Mutating a minibinder against the GGDEF domain of sll1895

The target was the GGDEF domain of the uncharacterized Synechocystis sp. protein sll1895.

Target sequence: SVLGLVLLGFRELQSLNDLLGHSVADEVLKIITERLSAHVRLEDLLCRWRGDTFILLIQSCRNLDEIEVFVRRLLAVLKRPFFIANNPLYLQGYAGIACYPNHGDNVEILLNRVGIALNEVKDIGSRQYCFYEE

Starting binder sequence: MSEEELEKLGIKIFNPVALENSEEVREKFKEAVETIIELRANGDEISRLPVTIDGEEYYVAVKLKEEQ

Predicted structure:
């Protein structure tokens, strides 16, 4: 059986902070939290992580293919507009993925590698997510 | 296991939502992941998690290795 560690980031949040202020950014983070919470299962963990990122532990999937499908679904949910004072805002979420035991056998290795995977998505720019690759 | 089944056991679980961006919460997450990995490495099959909700810790019962 596998565990999927997923780190989610959002490309536009810093710009939102700068242009519209902390109040709007905080409201967007609340909506993100609500949407993610509605789509994870009871056995999965969801946590606010460093900066404006979120981390999940997926226990509800049996293999890497199911984890990939689950992550795609989460990212699709986050593509829906965020209505702030009746104005739609659009964010693009992106994710790095590292799986136990495929990408490490302890939490420190997996946390490091999920961060590497997230950085790869940020650097390439054409992907929404990727698994850690050795 | 469903949320309803957990409530029947007197265990209160919900997704950690809108948790503050704090080092304490991040450390609790790390500890939970470490525990789950250790149980999996020992051959335990778990559909349950130790979680922290609103500053309170809840522990979902560890599933036996084989269902009986």
């Amino acid at each position: 059986s596998v565990l999927g560690l997923v780190l989610l980031g959002f490309r536009e949040l810093q710009s939102l902070n700068d242009l519209l202020g902390h109040s709007v950014a905080d409201e967007v983070l609340k909506i993100i939290t609500e949407r993610l919470s509605a789509h994870v299962r009871l056995e999965d963990l969801l946590c606010r992580w460093r900066g404006d990122t979120f981390i999940l532990l997926i226990q509800s999937c049996r293999n890497l293919d199911e984890i990939e499908v689950f992550v795609r679904r989460l990212l699709a949910v986050l593509k829906r507009p965020f209505f702030i004072a009746n104005n739609p805002l659009y964010l693009q979420g992106y994710a790095g993925i590292a799986c136990y035991p495929n990408h490490g056998d302890n939490v420190e290795i997996l946390l490091n590698r999920v961060g590497i995977a997230l950085n790869e998505v940020k650097d390439i720019g054409s992907r929404q997510y990727c698994f850690y690759e050795e | 296991m469903s949320e309803e089944e957990l409530e029947k056991l007197g265990i209160k679980i919900f997704n950690p939502v809108a948790l503050e961006n704090s080092e304490e919460v991040r450390e609790k997450f790390k500890e939970a992941v470490e525990t789950i990995i250790e149980l999996r490495a020992n051959g335990d099959e778990i559909s349950r998690l130790p979680v922290t909700i609103d500053g309170e810790e809840y522990y979902v019962a560890v599933k036996l290795k084989e269902e009986q």

All structures and outcomes described here were computed predictions, not measurements.

The first mutant put aspartate in place of the binder's Asn21, lysine in place of Ala61 and alanine in place of Lys65. Predicted recognition of the target was intact. Asp21 turned a packing contact with target Arg48 into a salt bridge, while the other two positions made little or no contact. The charge pairing brought no net gain, so the starting design remained the current lead.

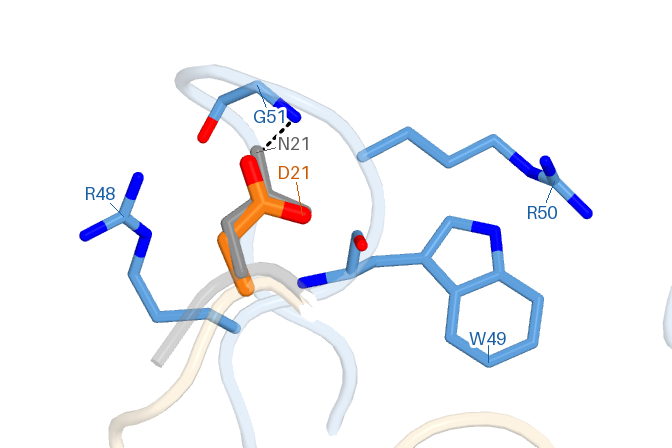
Aspartate (orange) in place of binder Asn21 (gray), with target Arg48 through Gly51 in blue. Only one of the repeated predictions is pictured each time, with dashes for its possible hydrogen bonds; the discussion ignores those that don't recur across predictions.

Swapped into the current lead, lysine in place of Val17 and tyrosine in place of Arg40 did not alter modelled binding. Position 17 lost its contact with target Thr33. Tyr40 traded hydrogen bonds to target Ser1 and Gln59 for one to the Ser60 backbone and packing against Tyr100.

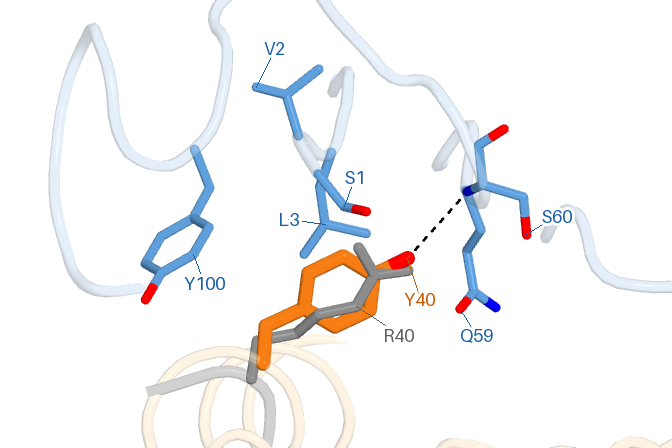
Tyrosine in place of binder Arg40, with target Ser1, Leu3, Ser60 and Tyr100.

The mutant with tyrosine in place of Arg26 was predicted to bind about as strongly as the current lead. Both side chains lay against target Trp49 and Arg50. Removing a positive charge beside Arg50 gained nothing, suggesting that the repulsion had cost little.

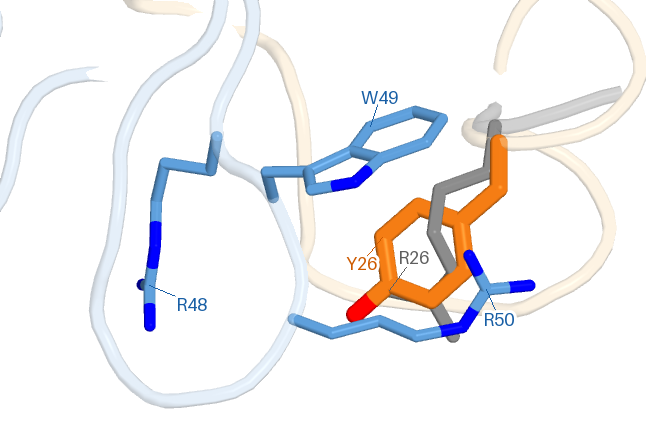
Tyrosine in place of binder Arg26, with target Arg48, Trp49 and Arg50.

With glutamate in place of Leu19, affinity was expected to hold steady. Leucine had only grazed target Arg48. Glutamate paired with target Lys30 but also approached target Asp26, so attraction and repulsion may have cancelled.

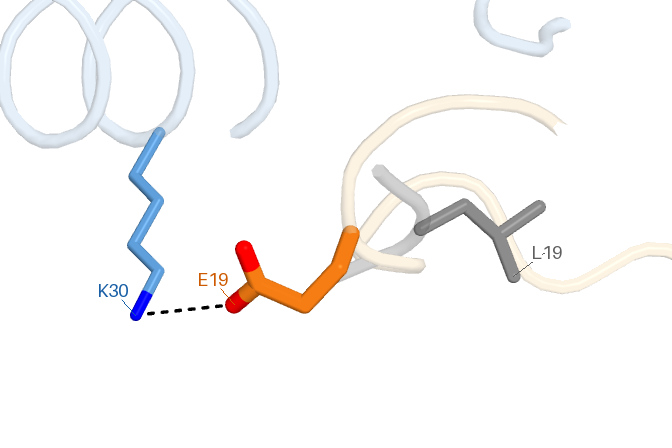
Glutamate in place of binder Leu19, with target Lys30 and the old binder overlaid on the new pose.

In the mutant with alanine in place of Asn15, glycine in place of Asn21 and tyrosine in place of Arg40, computed recognition was essentially unchanged. The two small loop residues scarcely met the target, and Tyr40 again bonded to the target's Ser60 backbone. The starting design stayed the current lead.

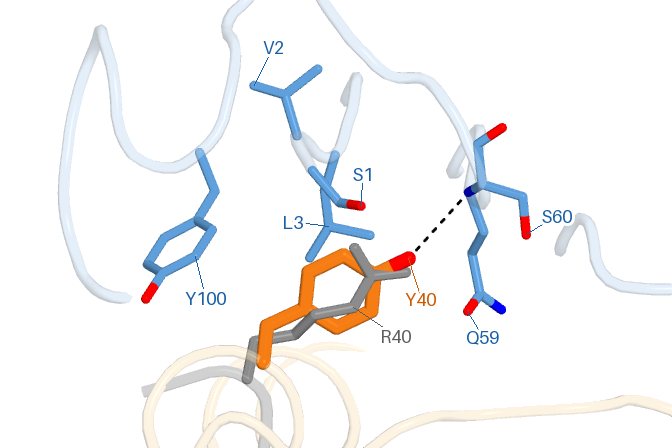
Tyrosine in place of binder Arg40, with target Ser1, Leu3, Gln59 and Ser60.

Introduced together, proline in place of Ile13, tyrosine in place of Phe29 and alanine in place of Lys65 greatly boosted predicted binding, and this mutant became the current lead. Pro13 rested on target Leu42, whereas isoleucine had made no lasting contact. Tyr29, on the second helix, stayed in the hydrophobic patch around target Leu45, Cys47 and Ile55 and added hydrogen bonds to the Leu45 and Leu57 backbones. Ala65 merely brushed target Ser1. The binder also shifted, forming a backbone hydrogen bond between its Val17 and target Leu46. Proline restricts the backbone and may have shaped the loop favorably, but no single mutation could be credited.

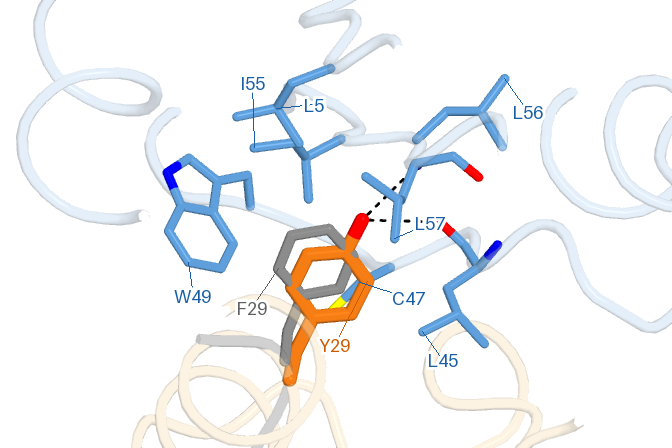
Tyrosine in place of binder Phe29, with target Leu45, Cys47, Ile55 and Leu57.

The mutant with isoleucine in place of Lys30 was predicted to bind as strongly as this new lead. It kept target Val107 and Leu111 and reached Trp49, which perhaps compensated for the lost salt bridge to target Glu108.

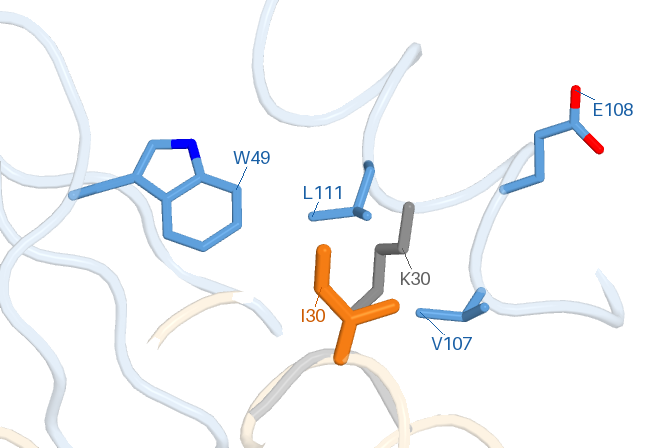
Isoleucine in place of binder Lys30, with target Trp49, Val107, Glu108 and Leu111.

With tryptophan in place of Tyr29, leucine in place of Arg40 and histidine in place of Lys63, modelled affinity held steady. The larger ring added contacts with target Leu5, Trp49 and Leu111, and His63 hydrogen bonded to target Glu43. Leu40, however, could not make arginine's hydrogen bonds, so gains and losses may have balanced.

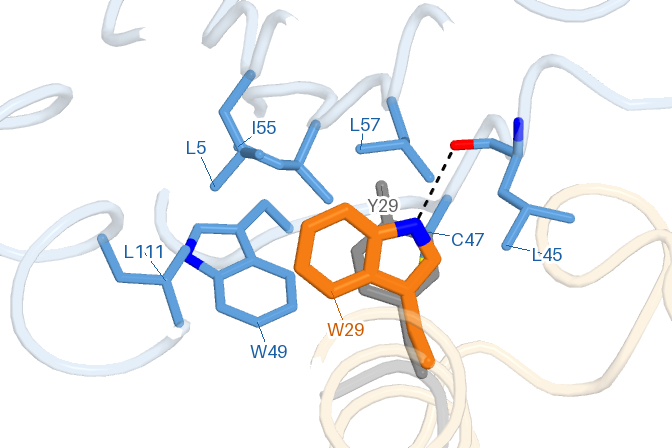
Tryptophan in place of binder Tyr29, with target Leu5, Leu45, Trp49 and Leu111.

In the mutant with methionine in place of Arg26 and tyrosine in place of Arg40, predicted recognition was about the same. Met26 still lay against target Trp49, now without a like charge near Arg50, and Tyr40 still covered target Leu3. Preserved packing may have mattered more than charge.

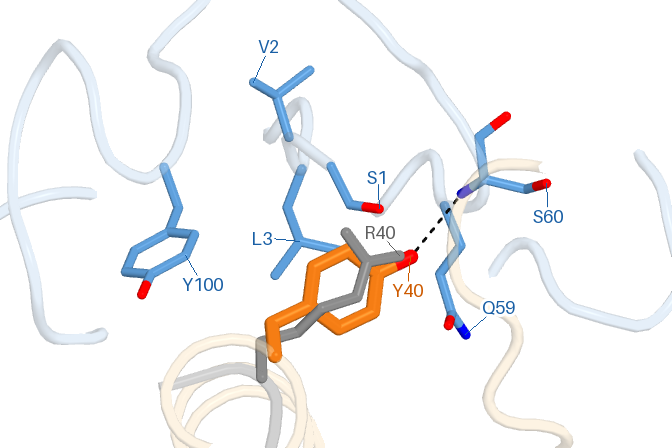
Tyrosine in place of binder Arg40, with target Ser1, Val2, Leu3 and Ser60.

Swapped into the current lead, phenylalanine in place of Tyr29, tyrosine in place of Arg40 and arginine in place of Ala65 left computed binding much as it was. Phe29 gave up two hydrogen bonds but reached target Leu5. Arg65 stretched along target Ser60 through Arg62, meeting a like charge there while pairing with target Glu66. Meanwhile, binder Pro13 left target Leu42. None of these mutations was kept at this step.

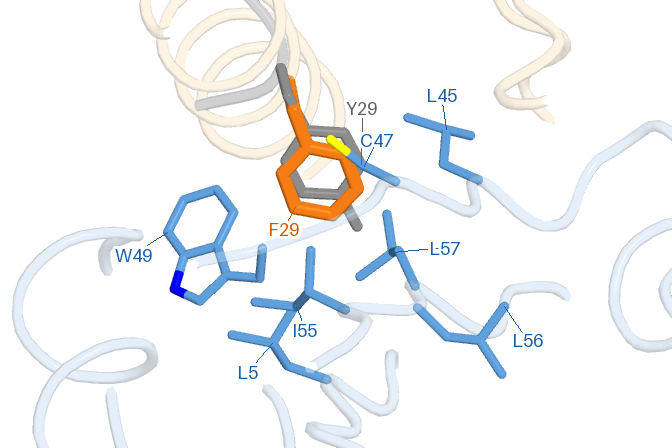
Phenylalanine in place of binder Tyr29, with target Leu5, Leu45, Cys47 and Ile55.

The mutant with glutamate in place of Pro16 and phenylalanine in place of Tyr29 was predicted to bind slightly more strongly, and became the current lead. Phe29 replaced its predecessor's hydrogen bonds with packing against target Leu5 and Leu57. Glu16 lost proline's contact with target Cys47, and binder Val17 let go of target Leu46, but binder Asn15 now bonded to the backbones of target Asp44 and Leu46. Removing the proline may have let the loop resettle, although that mutation was not tested alone.

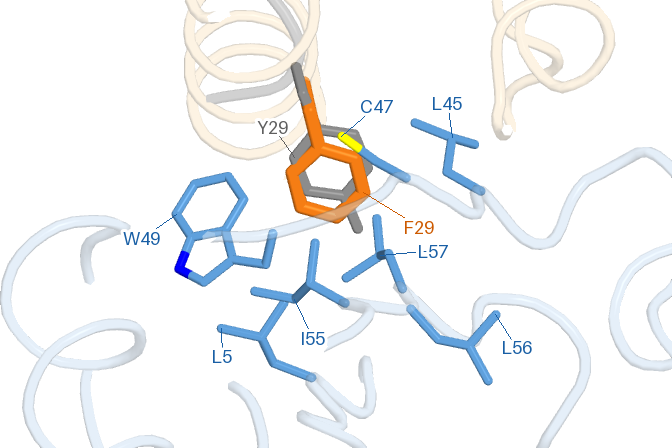
Phenylalanine in place of binder Tyr29, with target Leu5, Leu45, Ile55 and Leu57.

With valine in place of Ala18, threonine in place of Asn21 and asparagine in place of Glu66, predicted affinity fell sharply, and the mutant was discarded. Val18 touched more target residues, adding Thr33 and Cys47, but lost alanine's backbone hydrogen bond to target Arg48. Thr21 stayed against Arg48, and Asn66 had no stable contact. The salt bridge from binder Glu23 to target Arg50 also disappeared. Valine and threonine both branch close to the backbone and may have distorted the loop, though the blame could not be divided.

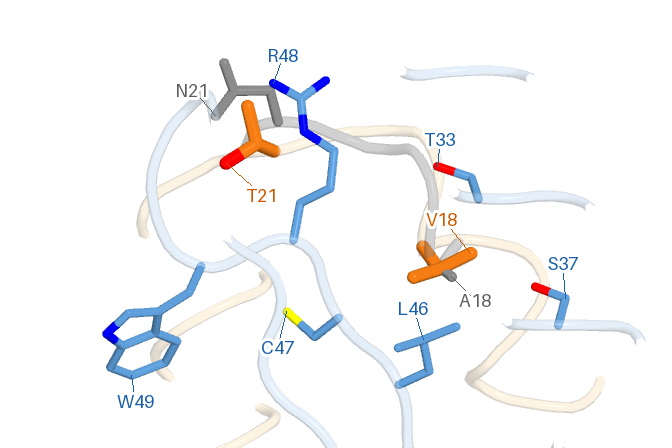
Valine in place of binder Ala18 and threonine in place of Asn21, with target Thr33, Leu46, Cys47 and Arg48.

In the mutant with serine in place of Asn15, aspartate in place of Glu34 and tyrosine in place of Ala61, modelled recognition was intact. Asp34 and Tyr61 kept their predecessors' partners, whereas Ser15 lost both hydrogen bonds to the target backbone. The contacts did not clearly explain why that loss was tolerated.

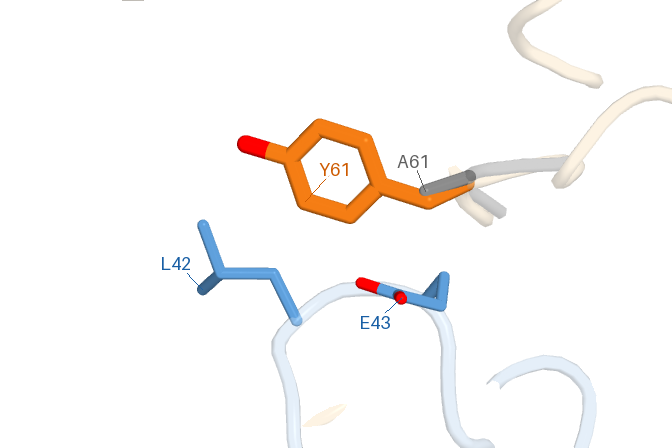
Tyrosine in place of binder Ala61, with target Leu42 and Glu43.

On its own, glycine in place of Leu19 slightly boosted predicted binding and was carried into the current lead. Leucine had leaned on target Lys30 and Thr33, while glycine only skimmed Thr33 and Arg48. No new packing accounted for the gain, but glycine's backbone freedom may have eased the loop's fit.

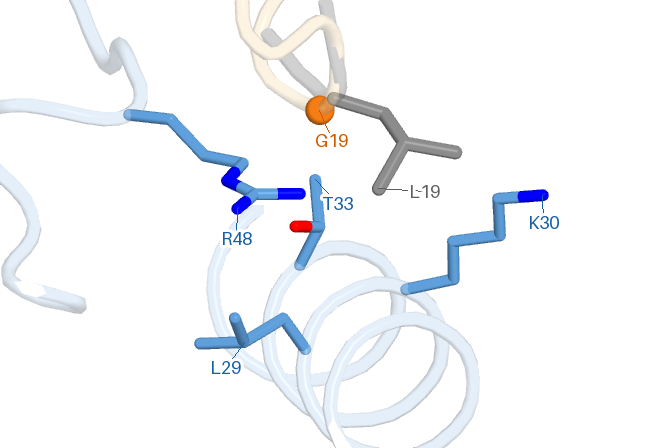
Glycine in place of binder Leu19, with target Leu29, Lys30, Thr33 and Arg48.

The mutant with tyrosine in place of Phe29 and lysine in place of Ala61 was expected to bind about as strongly as the current lead. Tyr29 recovered its hydrogen bonds but lost target Leu5, and those bonds may only have repaid the cost of burying a hydroxyl. Lys61 kept alanine's bond to target Gln59, which came from the binder's backbone.

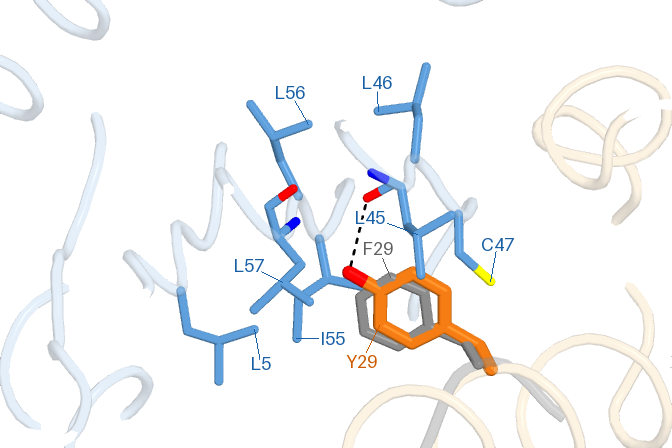
Tyrosine in place of binder Phe29, with target Leu5, Leu45, Leu46 and Leu57.

With lysine in place of Ala41, computed affinity held steady. Alanine had hardly reached target Tyr100, whereas lysine lay against it and bonded to the backbone of target Asp105. Ordering a long, flexible side chain may have offset the benefit.

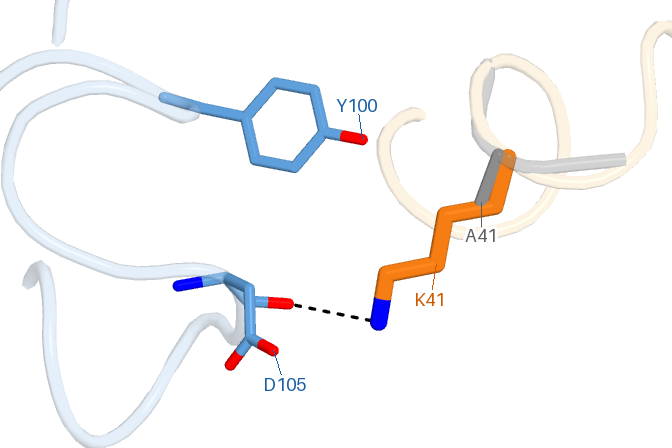
Lysine in place of binder Ala41, with target Tyr100 and Asp105.

In the mutant combining tyrosine in place of Phe29 with lysine in place of both Ala41 and Ala61, predicted recognition was again unchanged. Each residue repeated its contacts from the preceding two mutants, and the combination was not kept.

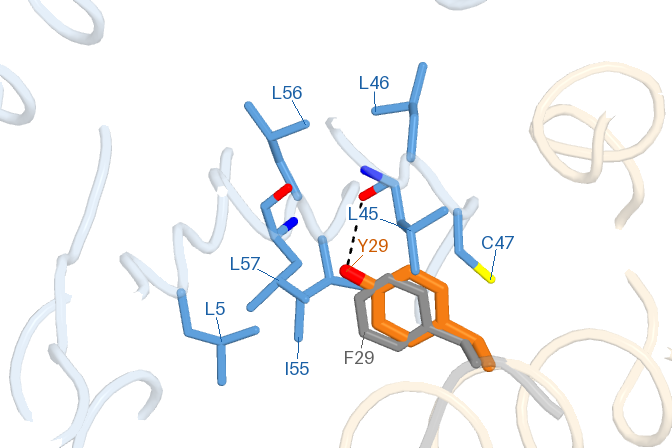
Tyrosine in place of binder Phe29, with target Leu45, Cys47, Ile55 and Leu57.

The best design therefore carried proline in place of Ile13, glutamate in place of Pro16, glycine in place of Leu19 and alanine in place of Lys65. It was predicted to bind far better than the start, with a confidently modelled interface.

Final binder sequence: MSEEELEKLGIKPFNEVAGENSEEVREKFKEAVETIIELRANGDEISRLPVTIDGEEYYVAVKLAEEQ

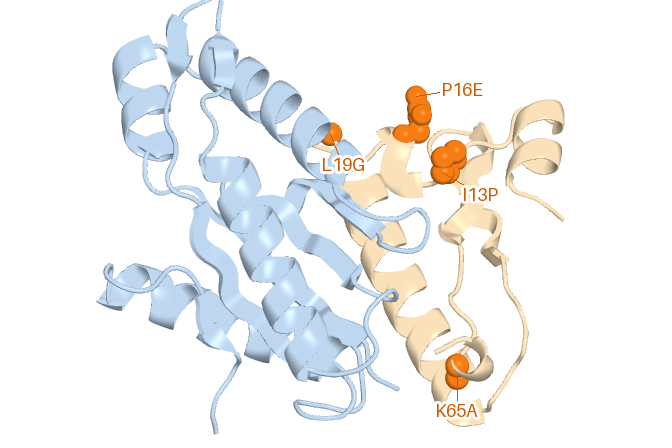
The final complex, with the target pale blue, the binder pale orange and side chains differing from the start as orange spheres.

Overall, the predictions favored a helix with an aromatic ring at binder position 29, seated among target Leu45, Cys47 and Ile55. Phenylalanine sufficed, and neither tyrosine nor tryptophan showed a clear advantage. Hydrophobic binder residues Val33, Ile36 and Ile37, never varied, extended the packing over target Leu3, Leu57, Tyr100 and Val107. Binder positions 26, 30 and 40 accepted charged or uncharged side chains large enough to pack, while positions 61 and 63 held target Gln59 through their backbones.

Every predicted improvement included a mutation in the binder loop running along target Leu42 through Arg48. The favored loop had proline at 13, glutamate at 16, glycine at 19 and a small alanine at 18, whose backbone bonded to target Arg48. The predictions argued against the combination that put branched side chains at 18 and 21 alongside Asn66, and gave little reason to add salt bridges or hydrogen bonds for their own sake.